The target is an AlpA family transcriptional regulator.

Target sequence: MGYDGRVKRYLSITEAAERAGLSRNTVKAYVKVPGRFPKPDAKIGRVQGWLPQTIDSWMKQRSK

Starting nanobody (VHH), with residues numbered sequentially along each chain: QVQLQESGGGLVQAGGSLRLSCAVSGSISSIDFLGWYRQAPGKQREFVASIDRNGNTYYRDSVKGRFTISRDNAKNTVYLQMNSLKPEDTAVYYCNAAQLARPGSDEPKDYWGQGTQVTVSS

The two are predicted to dock like this:
């Protein structure tokens, strides 16, 4: 039995921090302040997730 | 090195208005956000408003529609226009300049002023 479904792969806050080259504590602090970090792409209860593309785009905007 | 000096605080009746100013000096080119936080006695400092390099503004929900942040680049000054003030807005207001960490470099910096008292009487 086969099916073709793409499962979106959300990064946890820890994985998002690793991808951005930042500590988890830095990202946790940024998430609390509007505009300092991208809004999560998914939220289930209190758990937040980001698509890798969201983090990559954010990094491009912040590089010199 | 960034220096911040707030002014414009004071005592005002509920429903009144105040305009806070923050003069910014030093190495300003590295700053990603300018903004305002506030702290009431016995409470944690809380975010109020900020403005980024592109002029986008951000507000705490409880002040949206009443407070407006703006900047004057010629004077290196950021302003907080506070209208329809409520006793709950009573706090010391701090100017903040934030240099966010760059990708691959975990060196964020925040600079703070000494604060200006805002007291709203009922």
């Amino acid at each position: 039995m086969g099916y073709d479904g793409r499962v979106k792969r959300y990064l946890s806050i820890t994985e998002a921090a690793e991808r951005a080259g930042l500590s988890r504590n830095t990202v946790k602090a940024y998430v609390k302040v509007p505009g300092r970090f991208p809004k999560p792409d998914a939220k289930i209860g209190r758990v937040q997730g980001w698509l890798p593309q969201t983090i990559d785009s954010w990094m491009k905007q912040r590089s010199k | 090195q960034v220096q911040l000096q707030e002014s414009g605080g004071g005592l005002v009746q509920a429903g009144g208005s105040l305009r806070l100013s923050c003069a910014v000096s030093g190495s300003i080119s590295s700053i990603d956000f300018l903004g305002w936080y506030r702290q009431a006695p016995g409470k944690q400092r809380e975010f109020v408003a900020s403005i980024d390099r592109n002029g986008n503004t951000y507000y705490r929900d409880s002040v949206k529609g009443r407070f407006t942040i703006s900047r004057d680049n010629a004077k290196n000054t950021v302003y907080l226009q506070m209208n329809s003030l409520k006793p709950e807005d009573t706090a010391v207001y701090y100017c903040n300049a934030a240099q966010l960490a760059r990708p691959g470099s975990d060196e964020p910096k925040d600079y703070w002023g000494q604060g200006t008292q805002v007291t709203v009487s009922s």

Every structure and outcome described here is a computed prediction, not a laboratory measurement.

## Trial 1: P103T + G104R

In this binder, P103T + G104R is predicted to boost binding. In the binder's CDR3, G104 only grazes target A20 and G21, whereas R104 forms a backbone-to-backbone hydrogen bond with target G21 and packs against L22 and S23. T103 gives up the proline's packing on target M59, and binder D106 loses its hydrogen bonds to target S23 and T26. The new grip on the target's G21–S23 loop plausibly outweighs these losses, though neither mutation can be credited alone. Both are carried forward.

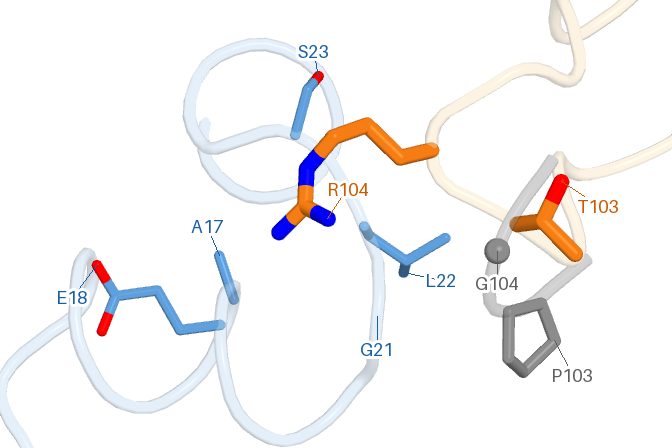
P103T + G104R near target G21, L22 and S23, with the old binder laid onto the new pose, old side chains in gray, new ones in orange and target residues in blue. Only one of the repeated predictions is pictured each time, with dashes for its possible hydrogen bonds; only those that persist from model to model count as bonds in the text.

## Trial 2: S50K

The predicted consequence of S50K is greatly weakened binding. The small CDR2 serine lies at the edge of contact with target P34, and the lysine variant yields no reliable pose. A long, charged side chain may not fit beside this nonpolar stretch of target loop. S50 stays.

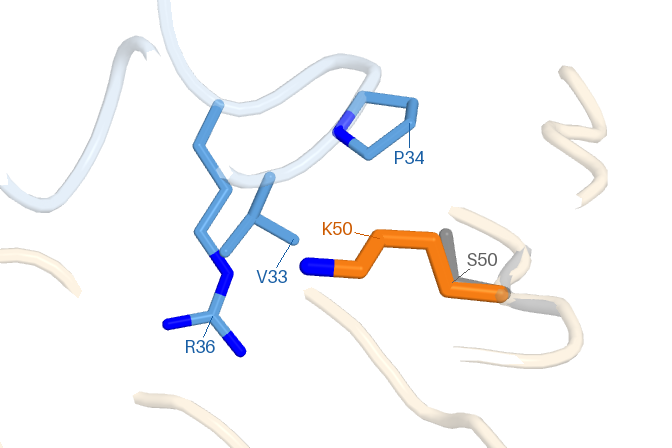
S50K near target V33, P34 and R36, with the variant laid onto the earlier design's pose.

## Trial 3: Y58K + R102Q

Y58K + R102Q gives a predicted looser binder than the best design so far. In CDR2, Y58 packs against target P34 and G35, while lysine keeps only G35. In CDR3, R102 hydrogen-bonds to the backbone of target R62 but also brings two positive charges together. Glutamine removes both the repulsion and the bond, leaving only glancing contacts. Either mutation could account for the loss, and neither is kept.

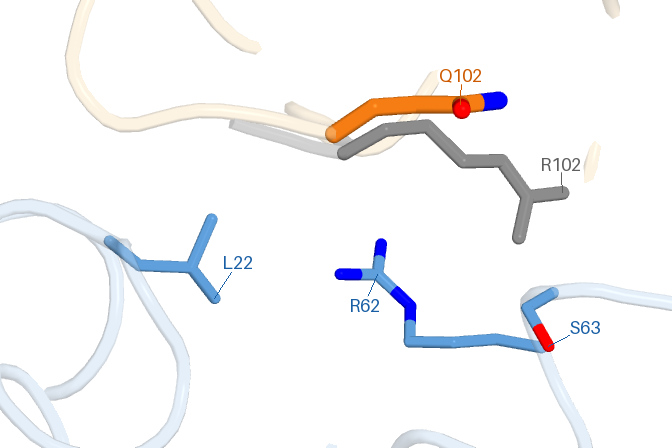
R102Q beside target L22, R62 and S63.

## Trial 4: L100M + R102Y

For L100M + R102Y, predicted binding shows a gain over the best design so far. Binder M100 packs against target Y30 and R36, just as leucine does. Y102 trades the arginine's hydrogen bond for packing against target R62. An uncharged ring suits an arginine neighbor and removes the charge repulsion, which is a likely explanation, although the flexible methionine may also contribute. Both mutations are carried forward.

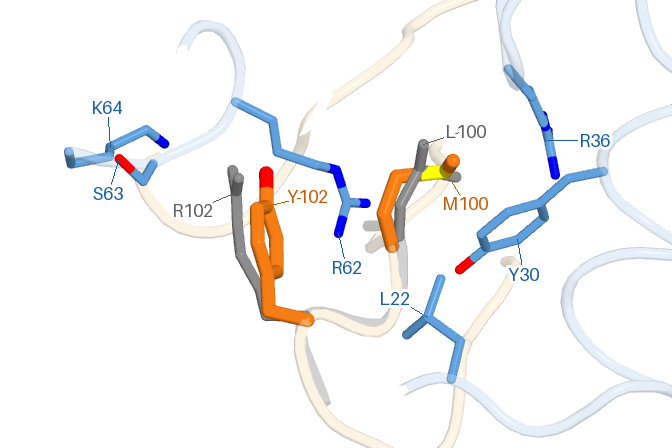
L100M + R102Y with target residues including Y30, R36 and R62.

## Trial 5: E107P

E107P is expected to leave affinity about unchanged. Neither glutamate nor proline at this CDR3 position makes a steady contact with the target, so removing the charge and stiffening the backbone apparently matter little. E107 stays.

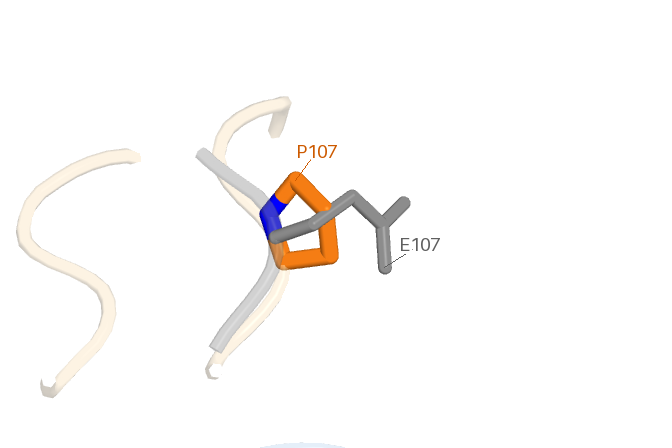
E107P, with no target residue close enough to be drawn.

## Trial 6: Y58W + R104S

In this binder, Y58W + R104S is predicted to reduce binding sharply. The pair alters two contacts at once, binder Y58 on target P34 and G35 and binder R104 on target G21–S23, and no dependable pose emerges. Tryptophan may be too large for the first site, or serine too short to cover the second. The pair is discarded.

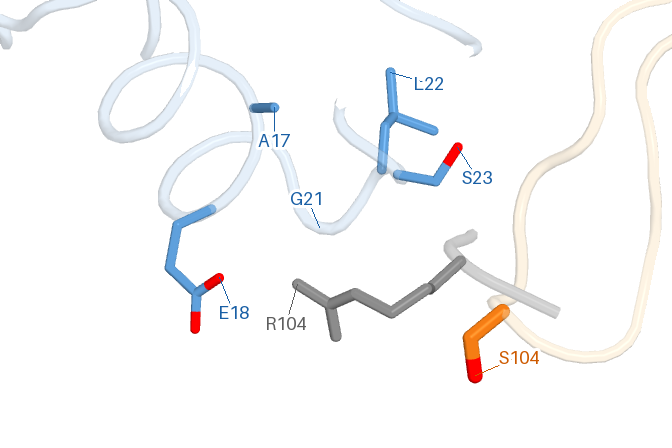
R104S near target G21, L22 and S23, with the variant laid onto the earlier design's pose.

## Trial 7: R104Y

The computed consequence of R104Y is weakened binding. Binder Y104 keeps the backbone hydrogen bond to target G21 and the packing on S23, but no longer packs against G21 and L22. The hydrogen bond alone therefore seems insufficient, and arginine's flexible chain may follow this loop better than a rigid ring. R104 stays.

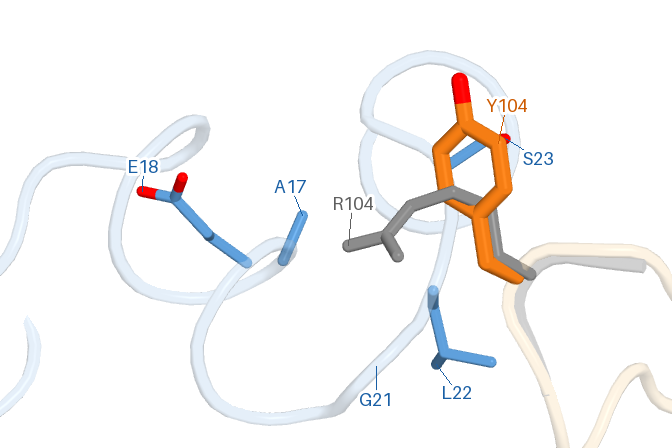
R104Y beside target G21, L22 and S23.

## Trial 8: D32T + Y58V

D32T + Y58V gives a predicted much looser binder than the best design so far, with no trustworthy pose. CDR1 residue D32, salt-bridged to target R62 in the starting design, by now only brushes target K64. Binder Y58 has the more substantial contact, and valine is probably too short to replace its ring on target P34 and G35. Losing a negative charge near basic target residues could also matter. Neither mutation is kept.

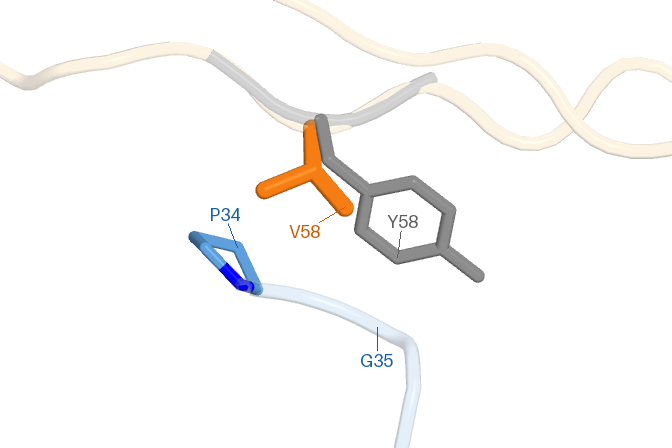
Y58V near target P34 and G35, with the variant laid onto the earlier design's pose.

## Trial 9: A101Y + Y102W

For A101Y + Y102W, predicted binding shows a large loss relative to the best design so far. Binder A101 hydrogen-bonds through its backbone to target Y30 and R62, and Y102 packs against R62. With both enlarged, the complex cannot be modelled with confidence. The extra bulk may keep the CDR3 backbone from approaching closely enough to make those bonds. The pair is discarded.

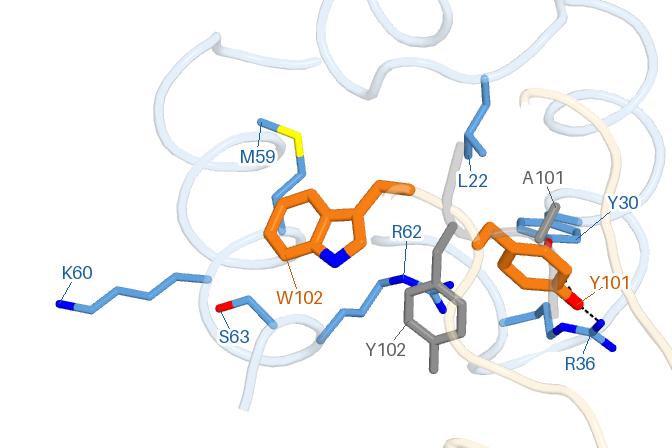
A101Y + Y102W with target residues including Y30, R36 and R62.

## Trial 10: Y58K

Y58K, now on its own, is expected to lower affinity greatly. Lysine again keeps target G35 but loses P34. Elsewhere, binder framework residue F47 loses its packing on target V33, and binder R104 loses target S23. A flat ring stacks well against proline, and this single mutation suggests that the tyrosine also steadies the wider interface. Y58 stays.

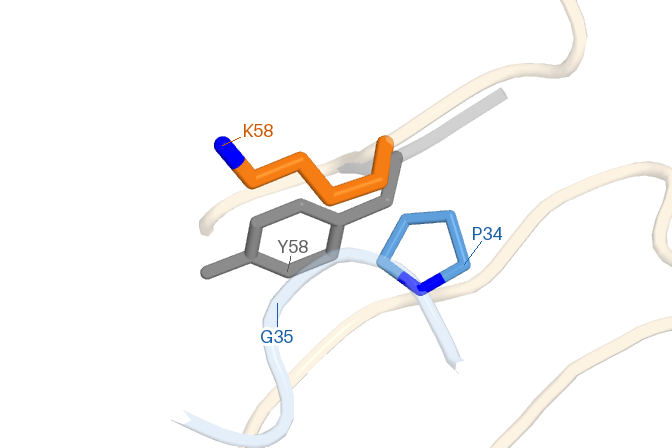
Y58K beside target P34 and G35.

## Trial 11: Y58H + T103I

In this binder, Y58H + T103I is predicted to reduce binding. Binder H58 preserves the packing on target P34 and G35, and I103 only grazes target S23, but the pose shifts. Binder D32 gains a salt bridge to target R62, binder F33 packs on target Y30, and binder N54 hydrogen-bonds to the backbone of target Q61. In exchange, binder M100 loses target R36, and binder A101 loses its bonds to target Y30 and R62. The new contacts apparently cannot replace this CDR3 anchor. Which mutation causes the shift is unclear, and neither is kept.

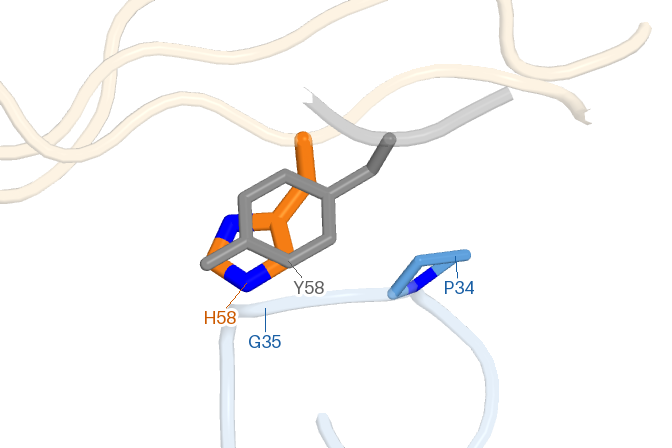
Y58H beside target P34 and G35.

## Trial 12: P108G

The predicted consequence of P108G is strengthened binding. The CDR3 proline lightly touches target T26 and Y30, and glycine makes no steady contact at all, so the contacts do not explain the gain. A more flexible backbone may let the rest of CDR3 settle more comfortably. P108G is carried forward.

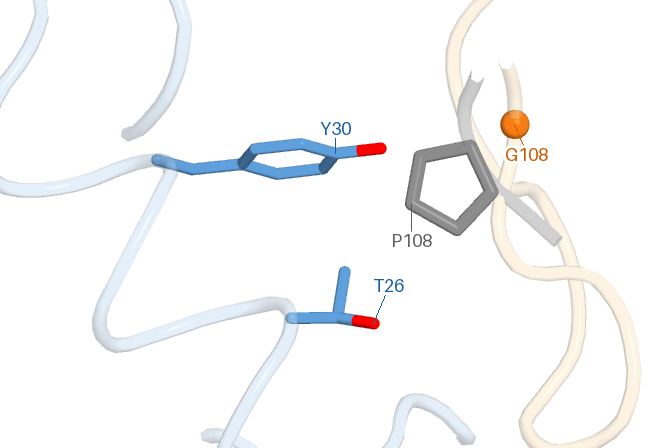
P108G near target T26 and Y30.

## Trial 13: T103W

T103W gives a predicted much looser binder than the best design so far. Binder T103 only skims target G21 and L22, whereas tryptophan packs against target A20, G21 and M59. However, the neighboring binder R104 loses its packing on target L22. The large ring may win its own contacts by displacing a more useful one. T103 stays.

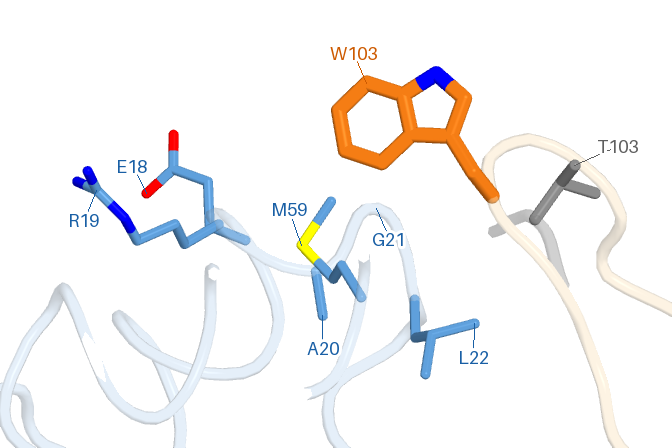
T103W with target residues including A20, G21, L22 and M59.

## Trial 14: E107P

For E107P, now beside binder G108, predicted binding is about level with the best design so far. The glutamate has no steady target contact, and proline adds only a faint touch on target T26 and Y30. The position again appears peripheral, and E107 stays.

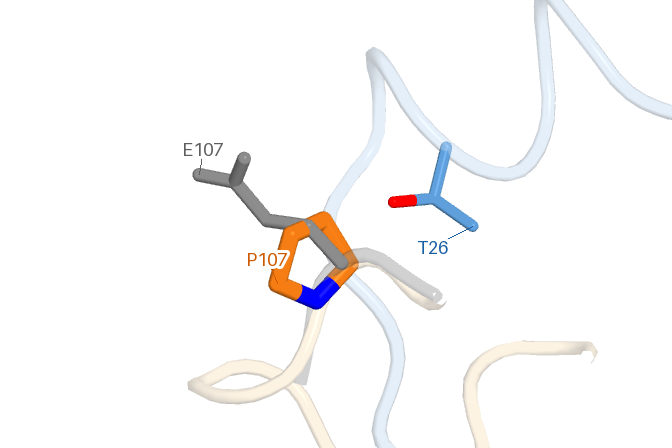
E107P near target T26.

## Trial 15: A101F + T103W

A101F + T103W is expected to lower affinity greatly, and no reliable pose is found. The phenylalanine puts a ring where the binder's backbone bonds to target Y30 and R62, and may crowd that site. Since T103W alone already gives a large predicted loss, the contribution of A101F remains uncertain. The pair is discarded.

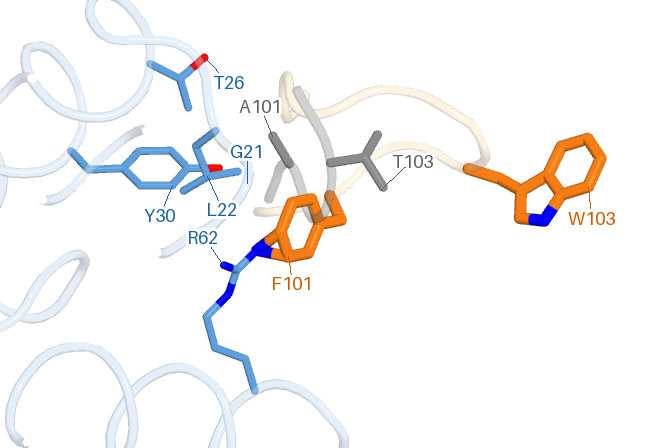
A101F + T103W with target residues including G21, L22, Y30 and R62.

## Trial 16: T103R

In this binder, T103R is predicted to leave binding essentially unaltered. Like threonine, arginine makes only marginal contact with target G21 and L22. Its long, flexible chain can presumably turn toward solvent in a way that tryptophan's ring cannot, so size alone does not seem to decide what fits here. T103 stays.

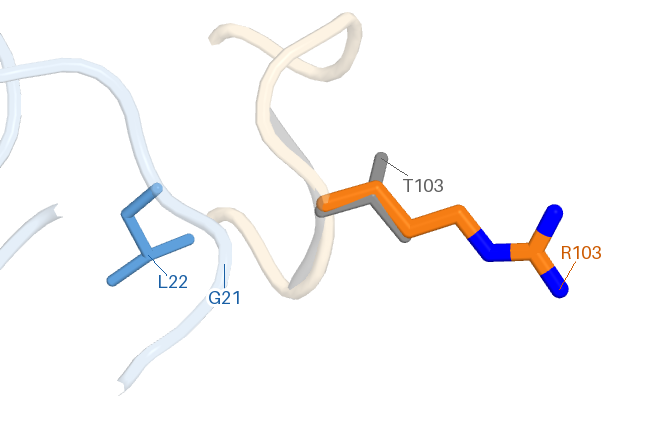
T103R beside target G21 and L22.

## Trial 17: M100L + T103P

The computed consequence of M100L + T103P, which restores two starting residues, is greatly weakened binding. Binder L100 still packs against target Y30 and R36 and even adds a backbone hydrogen bond to R62. P103 makes only light contacts, while binder R104 loses its packing on target L22 and S23. Proline may constrain the backbone so that R104 cannot lie along the target loop, although the two mutations are not separated. Neither is kept.

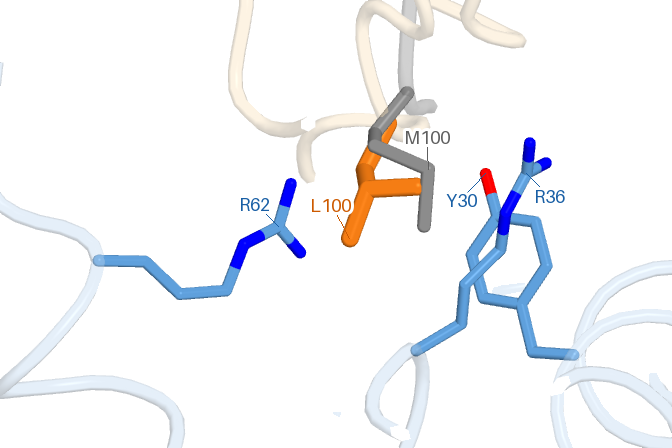
M100L beside target Y30, R36 and R62.

## The best design and what the target wants

The best design overall comes from trial 12 and carries L100M + R102Y + P103T + G104R + P108G, all in CDR3. It is predicted to bind far better than the starting nanobody, with moderate confidence in the modelled interface.

Final sequence: QVQLQESGGGLVQAGGSLRLSCAVSGSISSIDFLGWYRQAPGKQREFVASIDRNGNTYYRDSVKGRFTISRDNAKNTVYLQMNSLKPEDTAVYYCNAAQMAYTRSDEGKDYWGQGTQVTVSS

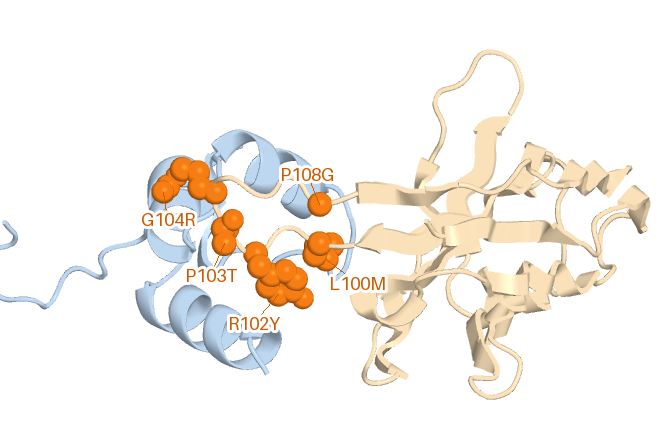
The whole final complex, with the target in pale blue, the binder in pale orange and the side chains that differ from the start as orange spheres.

On the target's V33–R36 loop, the predictions favor aromatic cover. Binder F47 packs on V33 and P34, Y58 on P34 and G35, and F33 on G35 and R36. Every variant that replaces Y58 fares worse, though only lysine is tested alone. Target R36 also takes a hydrogen bond from binder N96 and a salt bridge from binder D110. These two residues, like F33 and F47, are never varied.

At the helical target residues Y30 and R62, the favored binder has hydrophobic methionine at 100 packing on Y30 and nearby R36, a small alanine at 101 whose backbone bonds to Y30 and R62, and an uncharged tyrosine at 102 against R62. Along the target's G21–S23 loop, the predictions favor arginine at binder position 104, which combines a backbone hydrogen bond with packing. Threonine or arginine serves at 103, glycine is preferred to proline at 108, and 107 accepts glutamate or proline.

The predictions argue against lysine at binder positions 50 and 58, tryptophan at 103 and tyrosine at 104. Less certainly, because they appear only in paired mutations, they also disfavor rings at 101 and a return to proline at 103. New contacts tend not to pay when they come at the cost of the A101 backbone bonds or the packing of R104.